The target was a PqqD family protein from Solimonas.

Target sequence: MNASPQTPAFKASLAKGVTLTRIEGKSVLFSTRTGESYGLNDIGAEMLAKLFAADSLQAAKQIGAEYNAPEAEIHQDLAELVGELAGLKLVEVRK

Starting sequence of the minibinder: SNVFFNGGINIGDEEFVKKLSPEERELVEELRRAVERVKREDSEENLREVFRLFAELMKRGVEPYPGIWKRR

Here is the predicted structure of the unmutated complex.
């Protein structure tokens, strides 16, 4: 059953000068433009990896299947994560 | 929910830096210089040096992220 409003599909990529890499077992976003860095937990890093490889709906489907969780809820989490990262100029969002 | 970010203490927070050991403070100073170099010249070598210093601090339980991480 659909538990939340439909959110339009989106695509995203790392912003220019931004890297996402694993250092000492943690996922780190770093911008060479601002010199700022941010940590992601494992779920956040997986969400970005799947989103970058496909789109938000495919990522939500894959993660939902893996964790036995509602696709609509995962899609909303992706939107929130990406919205925060876009506000920090770490990712760019496309349709 | 916003469970995707871990809390942390950034290296620009002088209150946090005051509590570090002399060795940890020296690493933070090196990291600050490395970050300024990669901002001026975005090369693989300069980026690798930033990541090396991140790793050195993280091995010591110091997370050098601005505003997101707390000391474990």
């Amino acid at each position: 059953m659909n538990a939340s409003p439909q959110t339009p599909a989106f695509k995203a990529s790392l912003a220019k000068g931004v890297t996402l890499t694993r250092i000492e077992g943690k996922s780190v976003l770093f911008s060479t433009r601002t010199g700022e860095s941010y940590g992601l937990n494992d779920i956040g890093a997986e969400m970005l990896a799947k989103l970058f490889a496909a789109d938000s709906l495919q990522a939500a489907k894959q993660i939902g299947a893996e964790y036995n969780a509602p696709e609509a809820e995962i899609h909303q989490d992706l939107a929130e994560l990406v919205g925060e990262l876009a506000g920090l100029k770490l990712v760019e969002v496309r349709k | 929910s916003n469970v995707f970010f871990n809390g942390g203490i950034n290296i620009g927070d002088e209150e946090f830096v005051k509590k570090l050991s002399p060795e940890e403070r020296e690493l933070v100073e090196e990291l600050r210089r490395a970050v300024e170099r990669v901002k001026r010249e975005d090369s693989e070598e300069n980026l690798r040096e930033v990541f090396r210093l991140f790793a050195e601090l993280m091995k010591r339980g110091v997370e050098p992220y601005p505003g997101i991480w707390k000391r474990r």

All structures and changes in binding described here were predicted, not measured.

## Mutant 1

The first mutant of the binder carried p.Lys39Tyr + p.Glu63Arg. Helical Lys39 had rested against the target's Thr34 and Gly35, while Glu63, in a loop, had formed a salt bridge with the target's Lys26. The pair was predicted to weaken binding greatly. No reliable pose emerged, although arginine facing lysine could plausibly have turned attraction into repulsion. The starting design remained the incumbent, the best so far and the parent of each mutant until displaced.

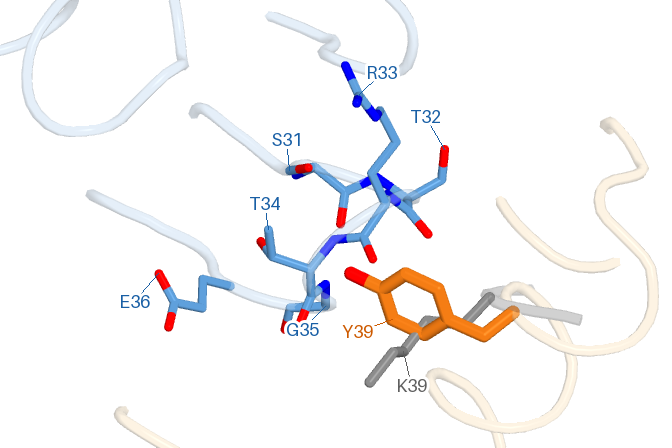
The p.Lys39Tyr mutant laid onto the starting pose beside target residues Ser31 to Glu36, with the old side chain gray, the new one orange and the target's residues blue. Each close-up shows one of several predicted models, with close polar atoms joined by dashes; only those that persist from model to model count as bonds in the text.

## Mutant 2

In p.Asp42Pro + p.Lys70Val, the binder lost a loop aspartate hydrogen-bonded to the target's Thr32 and a second-strand lysine with no stable partner. With these changes, the target was expected to be held more tightly, and the mutant became the incumbent.

Pro42 still touched Thr32. In a shifted pose, Val70 made a backbone hydrogen bond to the target's Asn41 and nestled against Ile43, Gly44, Met47 and Leu81, while the binder's first residues reached the target's Asp77 and Glu80. Valine suits both a strand and a nonpolar patch, though its contribution was not isolated.

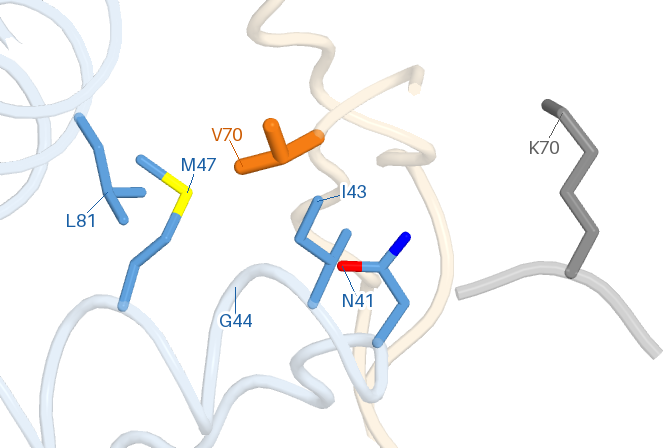
The p.Lys70Val change near target Asn41, Ile43, Gly44, Met47 and Leu81, with the parent laid onto the mutant's pose.

## Mutant 3

The changes p.Ser1Ala + p.Lys39Asn replaced the terminal serine, hydrogen-bonded to the target's Glu80, and the lysine lying on the target's Thr34 and Gly35. Relative to the incumbent, they sharply weakened the predicted association. Ala1, lacking a hydroxyl, only grazed Glu80, and Asn39 bonded instead to the target backbone at Thr32 and Arg33. The new bonding apparently did not repay the losses.

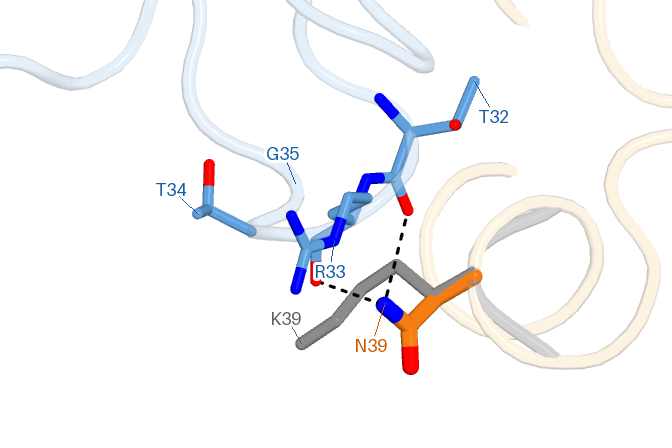
The p.Lys39Asn change beside target residues Thr32 to Gly35.

## Mutant 4

Next came p.Pro66His + p.Val70Lys. The binder's Pro66 had touched the target's Tyr38 and paired with the Gly39 backbone, and Val70 had covered the patch around the target's Ile43. The predicted effect on binding was unfavorable. The pose moved, and His66 added hydrogen bonds to the target's Glu36 and Ser37, but Lys70 found no lasting partner. Lost nonpolar burial probably outweighed the polar gains.

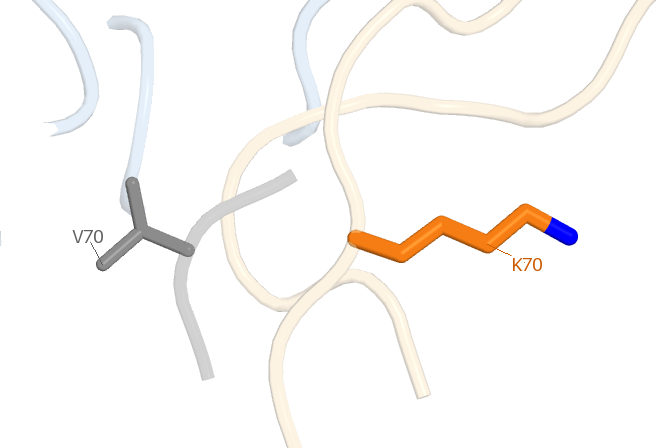
The p.Val70Lys change, with the parent laid onto the mutant's pose and no target residue near enough to draw.

## Mutant 5

The single change p.Val38Ala shortened a helical side chain that had touched the target's Phe30 and Thr32. Evaluated for its effect on predicted binding, it was judged roughly neutral and was not kept. Ala38 still reached Phe30, suggesting that valine's contact with Thr32 contributed little.

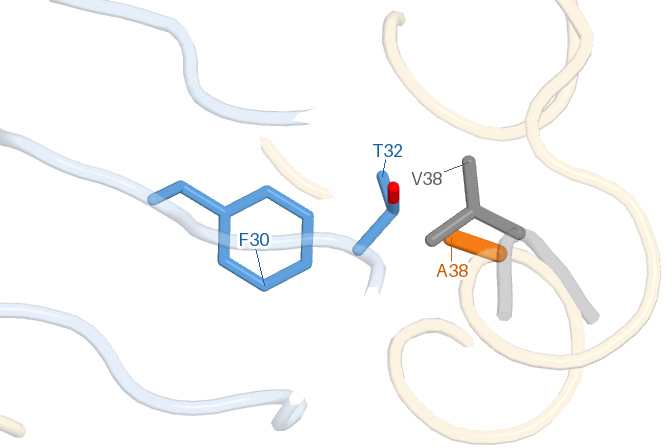
The p.Val38Ala change beside target Phe30 and Thr32.

## Mutant 6

In p.Asn2Thr + p.Val35His, the outgoing asparagine had hydrogen-bonded to the target's Asp77, and the helical valine had lain against the target's Phe30 and Gly35. The pair weakened modelled binding severely. Thr2 kept its bond and added one to Glu80; His35 stayed on Phe30 and bonded to the Gly35 backbone. The binder's Pro42 left the target's Thr32, but the contacts hardly explained so large a loss.

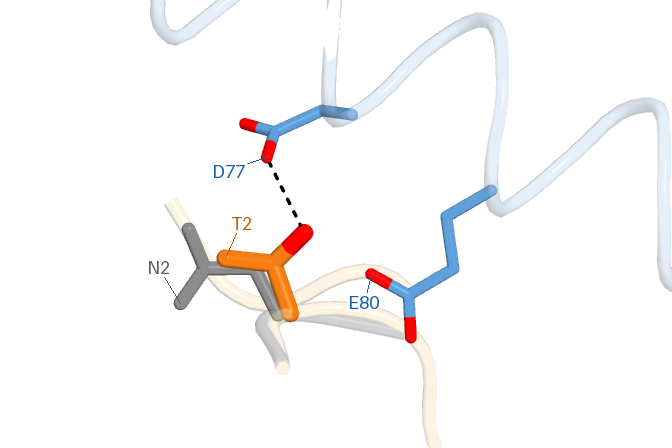
The p.Asn2Thr change beside target Asp77 and Glu80.

## Mutant 7

The changes p.Phe5Tyr + p.Tyr65Phe added a hydroxyl in the binder's first strand and removed one in its second. Phe5 had touched the target's Tyr38 and Leu88, and Tyr65 had spanned the target's Val28, Ser37, Tyr38 and Gly39. The model indicated that the target would be held more tightly, and this mutant became the incumbent.

Tyr5 merely brushed its former partners, Phe65 kept all of its own, and the binder's Phe54 gained the target's Val28. A wholly nonpolar ring may have suited that strand surface better, although either change could have been responsible.

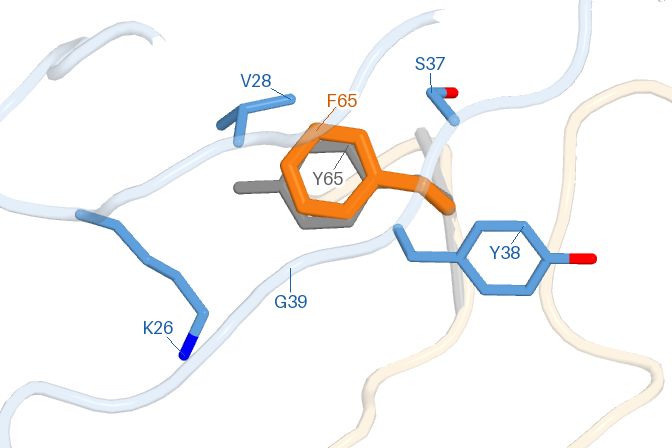
The p.Tyr65Phe change among target Lys26, Val28, Ser37, Tyr38 and Gly39.

## Mutant 8

The combination p.Tyr5Phe + p.Val38Leu altered the tyrosine skimming the target's Tyr38 and Leu88 and the valine on the target's Phe30 and Thr32. Compared with the incumbent, it weakened the computed association. Phe5 settled against the target's Tyr38, Glu84 and Leu88, and Leu38 kept valine's partners, but the binder's Pro42 lost Thr32. Leucine may have crowded that corner, or the hydroxyl at position 5 may have mattered.

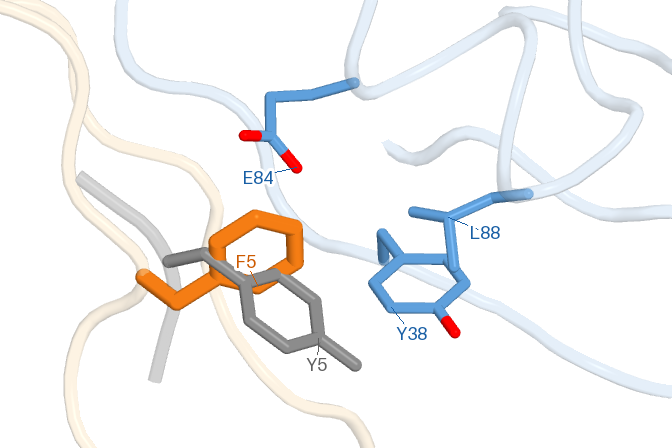
The p.Tyr5Phe change beside target Tyr38, Glu84 and Leu88.

## Mutant 9

With p.Trp69Glu, an acid replaced a second-strand tryptophan that had leaned on the target's Asn41. The prediction showed essentially no effect on binding, and the incumbent stayed. Glu69 also touched Asn41, so the large ring seemed dispensable beside this polar residue.

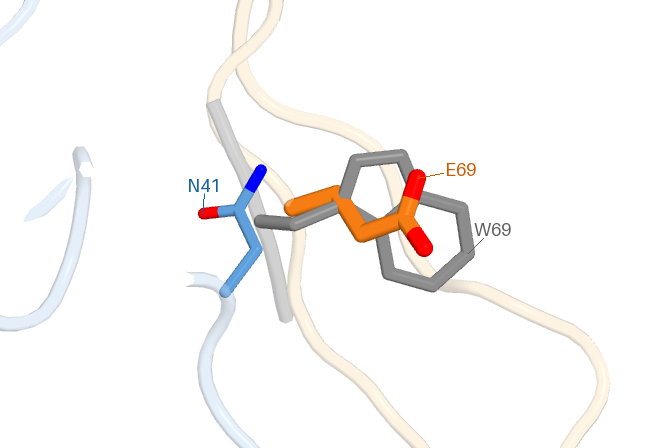
The p.Trp69Glu change beside target Asn41.

## Mutant 10

Two binder rings were replaced in p.Phe51Gln + p.Phe65Leu. Helical Phe51 had covered the target's Thr21, Ile23 and Phe30, and Phe65 had stretched from the target's Val28 to Gly39. The computed verdict on binding was strongly unfavorable. Gln51 hydrogen-bonded to Thr21 and kept Ile23 but lost Phe30, while Leu65 fell short of Gly39. Broad aromatic faces probably covered these target strands better.

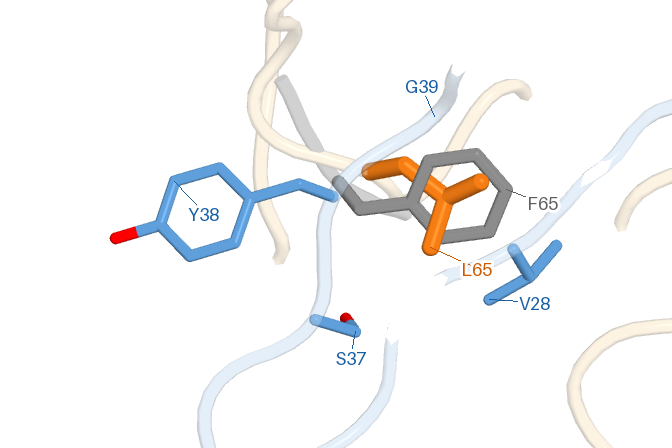
The p.Phe65Leu change among target Val28, Ser37, Tyr38 and Gly39.

## Mutant 11

The changes p.Phe65Ser + p.Pro66Met fell on neighbors in the binder's second strand, both touching the target's Tyr38, with the proline also backbone-bonded to Gly39. They were predicted to weaken binding greatly. Neither new residue held a stable contact, and the binder shifted, its Phe4 pairing with the target's Asn41. Removing the ring and the rigid proline together likely unseated this stretch of strand.

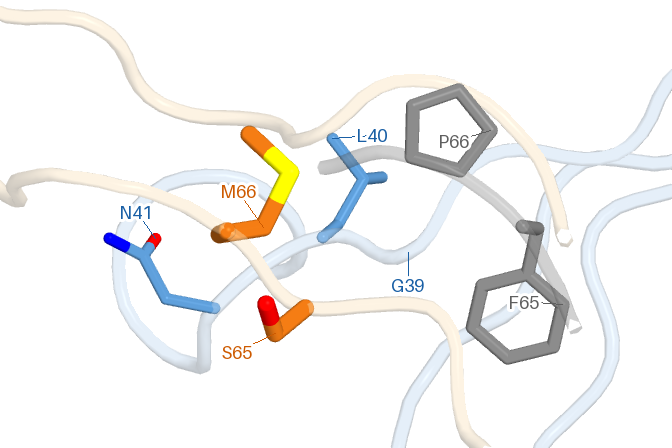
The p.Phe65Ser + p.Pro66Met changes near target Gly39, Leu40 and Asn41, with the parent laid onto the mutant's pose.

## Mutant 12

In p.Tyr5Gly + p.Ile68Thr, the tyrosine had only light contacts, whereas the isoleucine had sat on the target's Tyr38 and Leu40 and paired with the Gly39 backbone. Were these changes adopted, the target would be held far more weakly, according to the model. In an altered pose, Gly5 had no steady partner and Thr68 touched Gly39 without the backbone bond. Flexible glycine and polar threonine may each have loosened a strand.

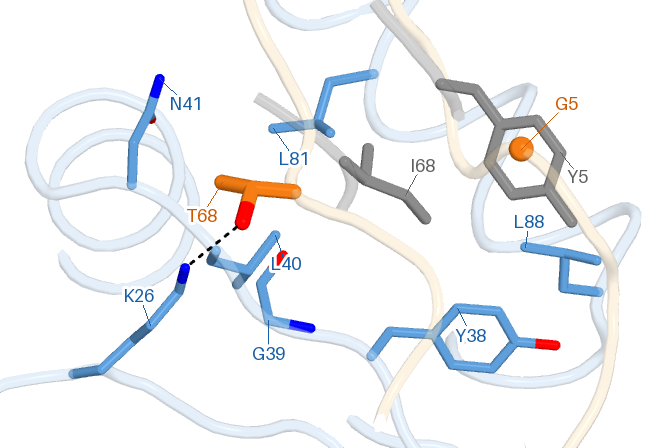
The p.Tyr5Gly + p.Ile68Thr changes with target Lys26, Tyr38 to Asn41, Leu81 and Leu88.

## Mutant 13

Two helical lysines were exchanged in p.Lys39Phe + p.Lys59Glu, the first having touched the target's Thr34 and Gly35 and the second the target's Glu24. Against the incumbent, the predicted association was much weaker. Phe39 lay on the target's Arg33 and Thr34, leaving Gly35, and Glu59 brought a negative charge close to Glu24. Repulsion was a likely contributor, though every mutant lacking Lys39 had fared badly.

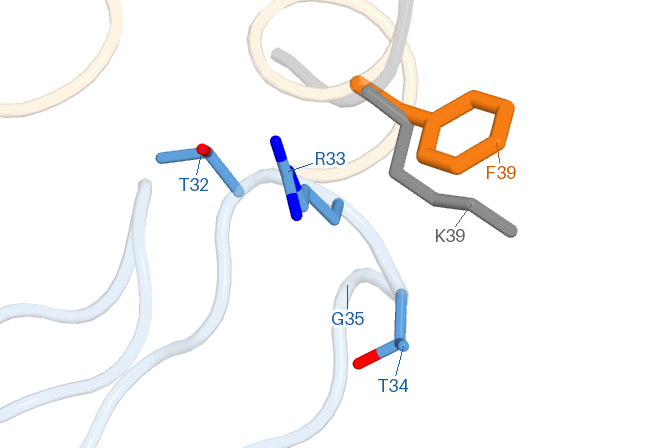
The p.Lys39Phe change beside target residues Thr32 to Gly35.

## Mutant 14

The pair p.Phe65Tyr + p.Val70Lys restored two starting residues, replacing the ring over the target's Val28 and Ser37 to Gly39 and the valine on the target's Ile43 and Met47. The modelled effect on binding was highly unfavorable. Tyr65 kept the ring's contacts, but Lys70 disengaged, the pose moved, and binder residues 66 and 68 lost their backbone bonds to Gly39. Valine therefore seemed to help secure the strand pairing.

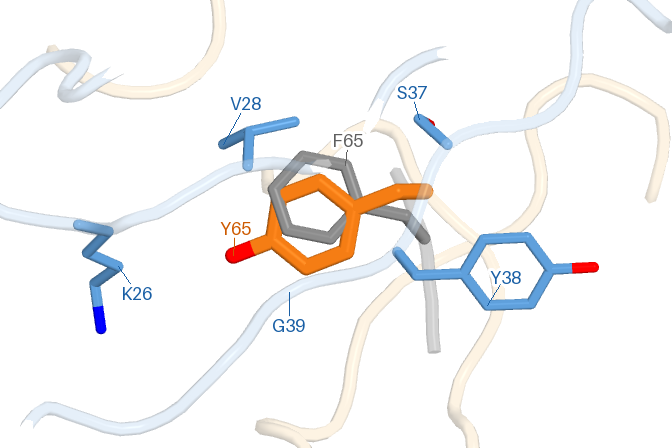
The p.Phe65Tyr change among target Lys26, Val28, Ser37, Tyr38 and Gly39.

## Mutant 15

The changes p.Phe54Met + p.Met58Phe swapped side chains along the binder's third helix. Phe54 had touched the target's Ile23, Val28, Phe30 and Ser37, and Met58 the target's Ile23, Glu24 and Lys26. When binding was computed, the swap was judged unfavorable. Phe58 added Val28, but Met54 lost Phe30 and Ser37, suggesting that the ring served better near the target's own aromatic residue.

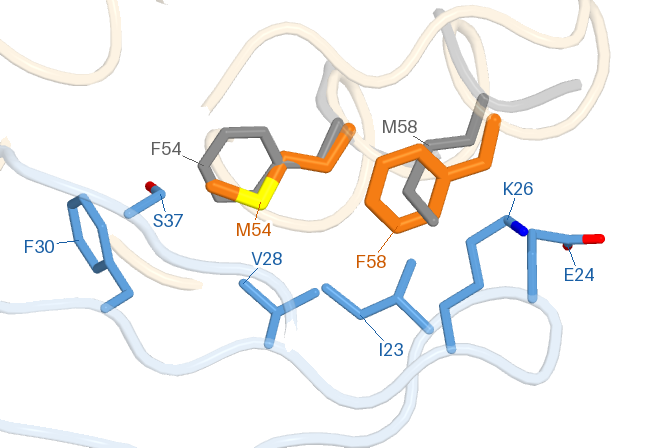
The p.Phe54Met + p.Met58Phe changes with target Ile23, Glu24, Lys26, Val28, Phe30 and Ser37.

## Mutant 16

In p.Val38Arg + p.Val70Thr, polar residues replaced the valine on the target's Phe30 and Thr32 and the valine on the target's Ile43 and Met47. Predicted binding weakened drastically. The model gave no trustworthy pose to interpret, though a bulky charge and a hydroxyl were both plausible misfits for largely nonpolar sites.

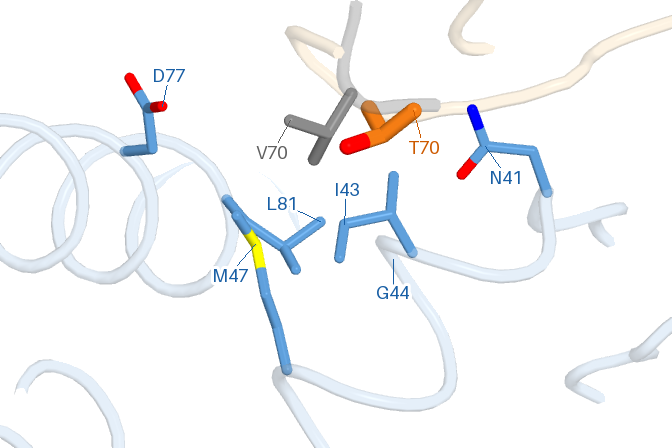
The p.Val70Thr change with target Asn41, Ile43, Gly44, Met47, Asp77 and Leu81.

## Mutant 17

The changes p.Ile68Arg + p.Val70Leu removed second-strand side chains that had rested on the target's Tyr38 and Leu40, and on its Ile43 and Met47, respectively. With them, the target was expected to be held much more weakly. The binder moved, and neither replacement kept a stable contact. Arginine may have dislodged the strand, or leucine may have lacked the necessary shape; the pair could not separate these explanations.

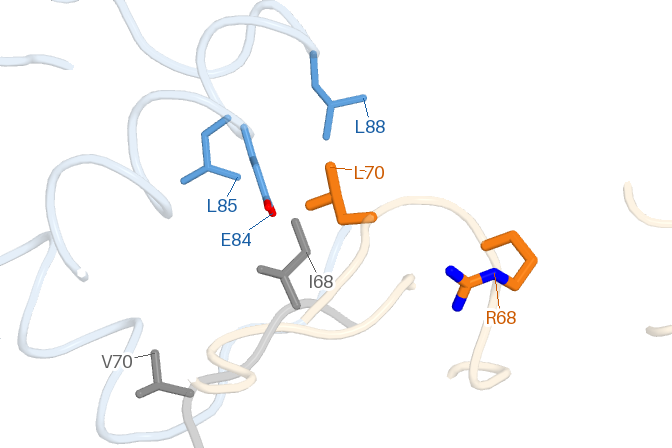
The p.Ile68Arg + p.Val70Leu changes with target Glu84, Leu85 and Leu88, the parent being laid onto the mutant's pose.

## Mutant 18

In p.Glu63Ser + p.Ile68Met, the glutamate had lain against the target's Lys26, and the isoleucine along the target's Tyr38 to Leu40. Relative to the incumbent, the pair greatly weakened the modelled association. In a displaced pose, Ser63 lost Lys26, while Met68 touched Gly39 and Leu40 but gave up Tyr38 and the backbone bond. As with threonine and arginine, the pairing failed, hinting that isoleucine's branched, nonpolar shape mattered.

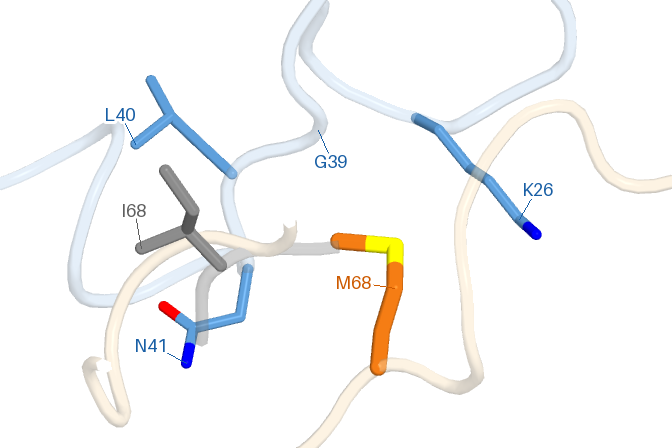
The p.Ile68Met change near target Lys26, Gly39, Leu40 and Asn41, with the parent laid onto the mutant's pose.

## Mutant 19

The single change p.Gly67Ile gave a side chain to a second-strand position that had scarcely reached the target's Gly39. Its predicted effect on binding was favorable, and the mutant became the incumbent. Ile67 lay against the target's Lys26 and Gly39, while the binder's Tyr5 gained the target's Glu84 and Val70 regained Gly44. Isoleucine probably both covered unused surface and stiffened the strand.

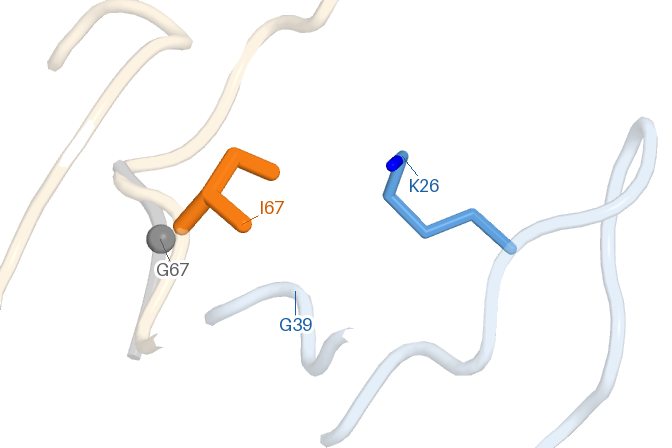
The p.Gly67Ile change beside target Lys26 and Gly39.

## What the predictions favored

The best design carried p.Phe5Tyr + p.Asp42Pro + p.Tyr65Phe + p.Gly67Ile + p.Lys70Val. It had a confidently modelled interface and was predicted to bind far better than the starting design.

Final sequence: SNVFYNGGINIGDEEFVKKLSPEERELVEELRRAVERVKREPSEENLREVFRLFAELMKRGVEPFPIIWVRR

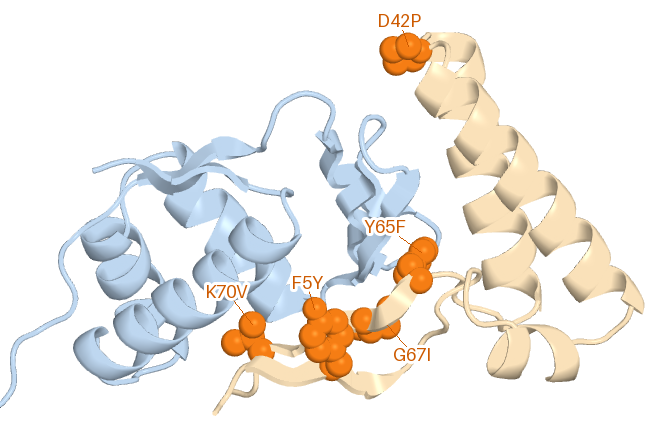
The whole final complex, with the target pale blue, the binder pale orange and the side chains that differ from the start as orange spheres.

The predictions favored a binder strand paired with the target backbone at Gly39 and Asn41, bearing phenylalanine at 65, proline at 66, isoleucines at 67 and 68, and valine at 70 for the patch formed by the target's Ile43, Gly44, Met47 and Leu81. They also favored binder rings at 51 and 54 over the target's Ile23 and Phe30, with small nonpolar residues at 35 and 38. At the rim, the preferred design kept Glu63 opposite the target's Lys26, Lys59 beside its Glu24, Lys39 along its Thr34 and Gly35, and Ser1 and Asn2 bonded to its Glu80 and Asp77.

Binder position 69 tolerated glutamate, and position 38 alanine. The features to avoid, inferred mostly from paired changes, were like charges facing each other, polar or charged side chains at 68 and 70, smaller replacements for the rings at 51, 54 and 65, and new hydrogen bonds bought at the cost of nonpolar contact.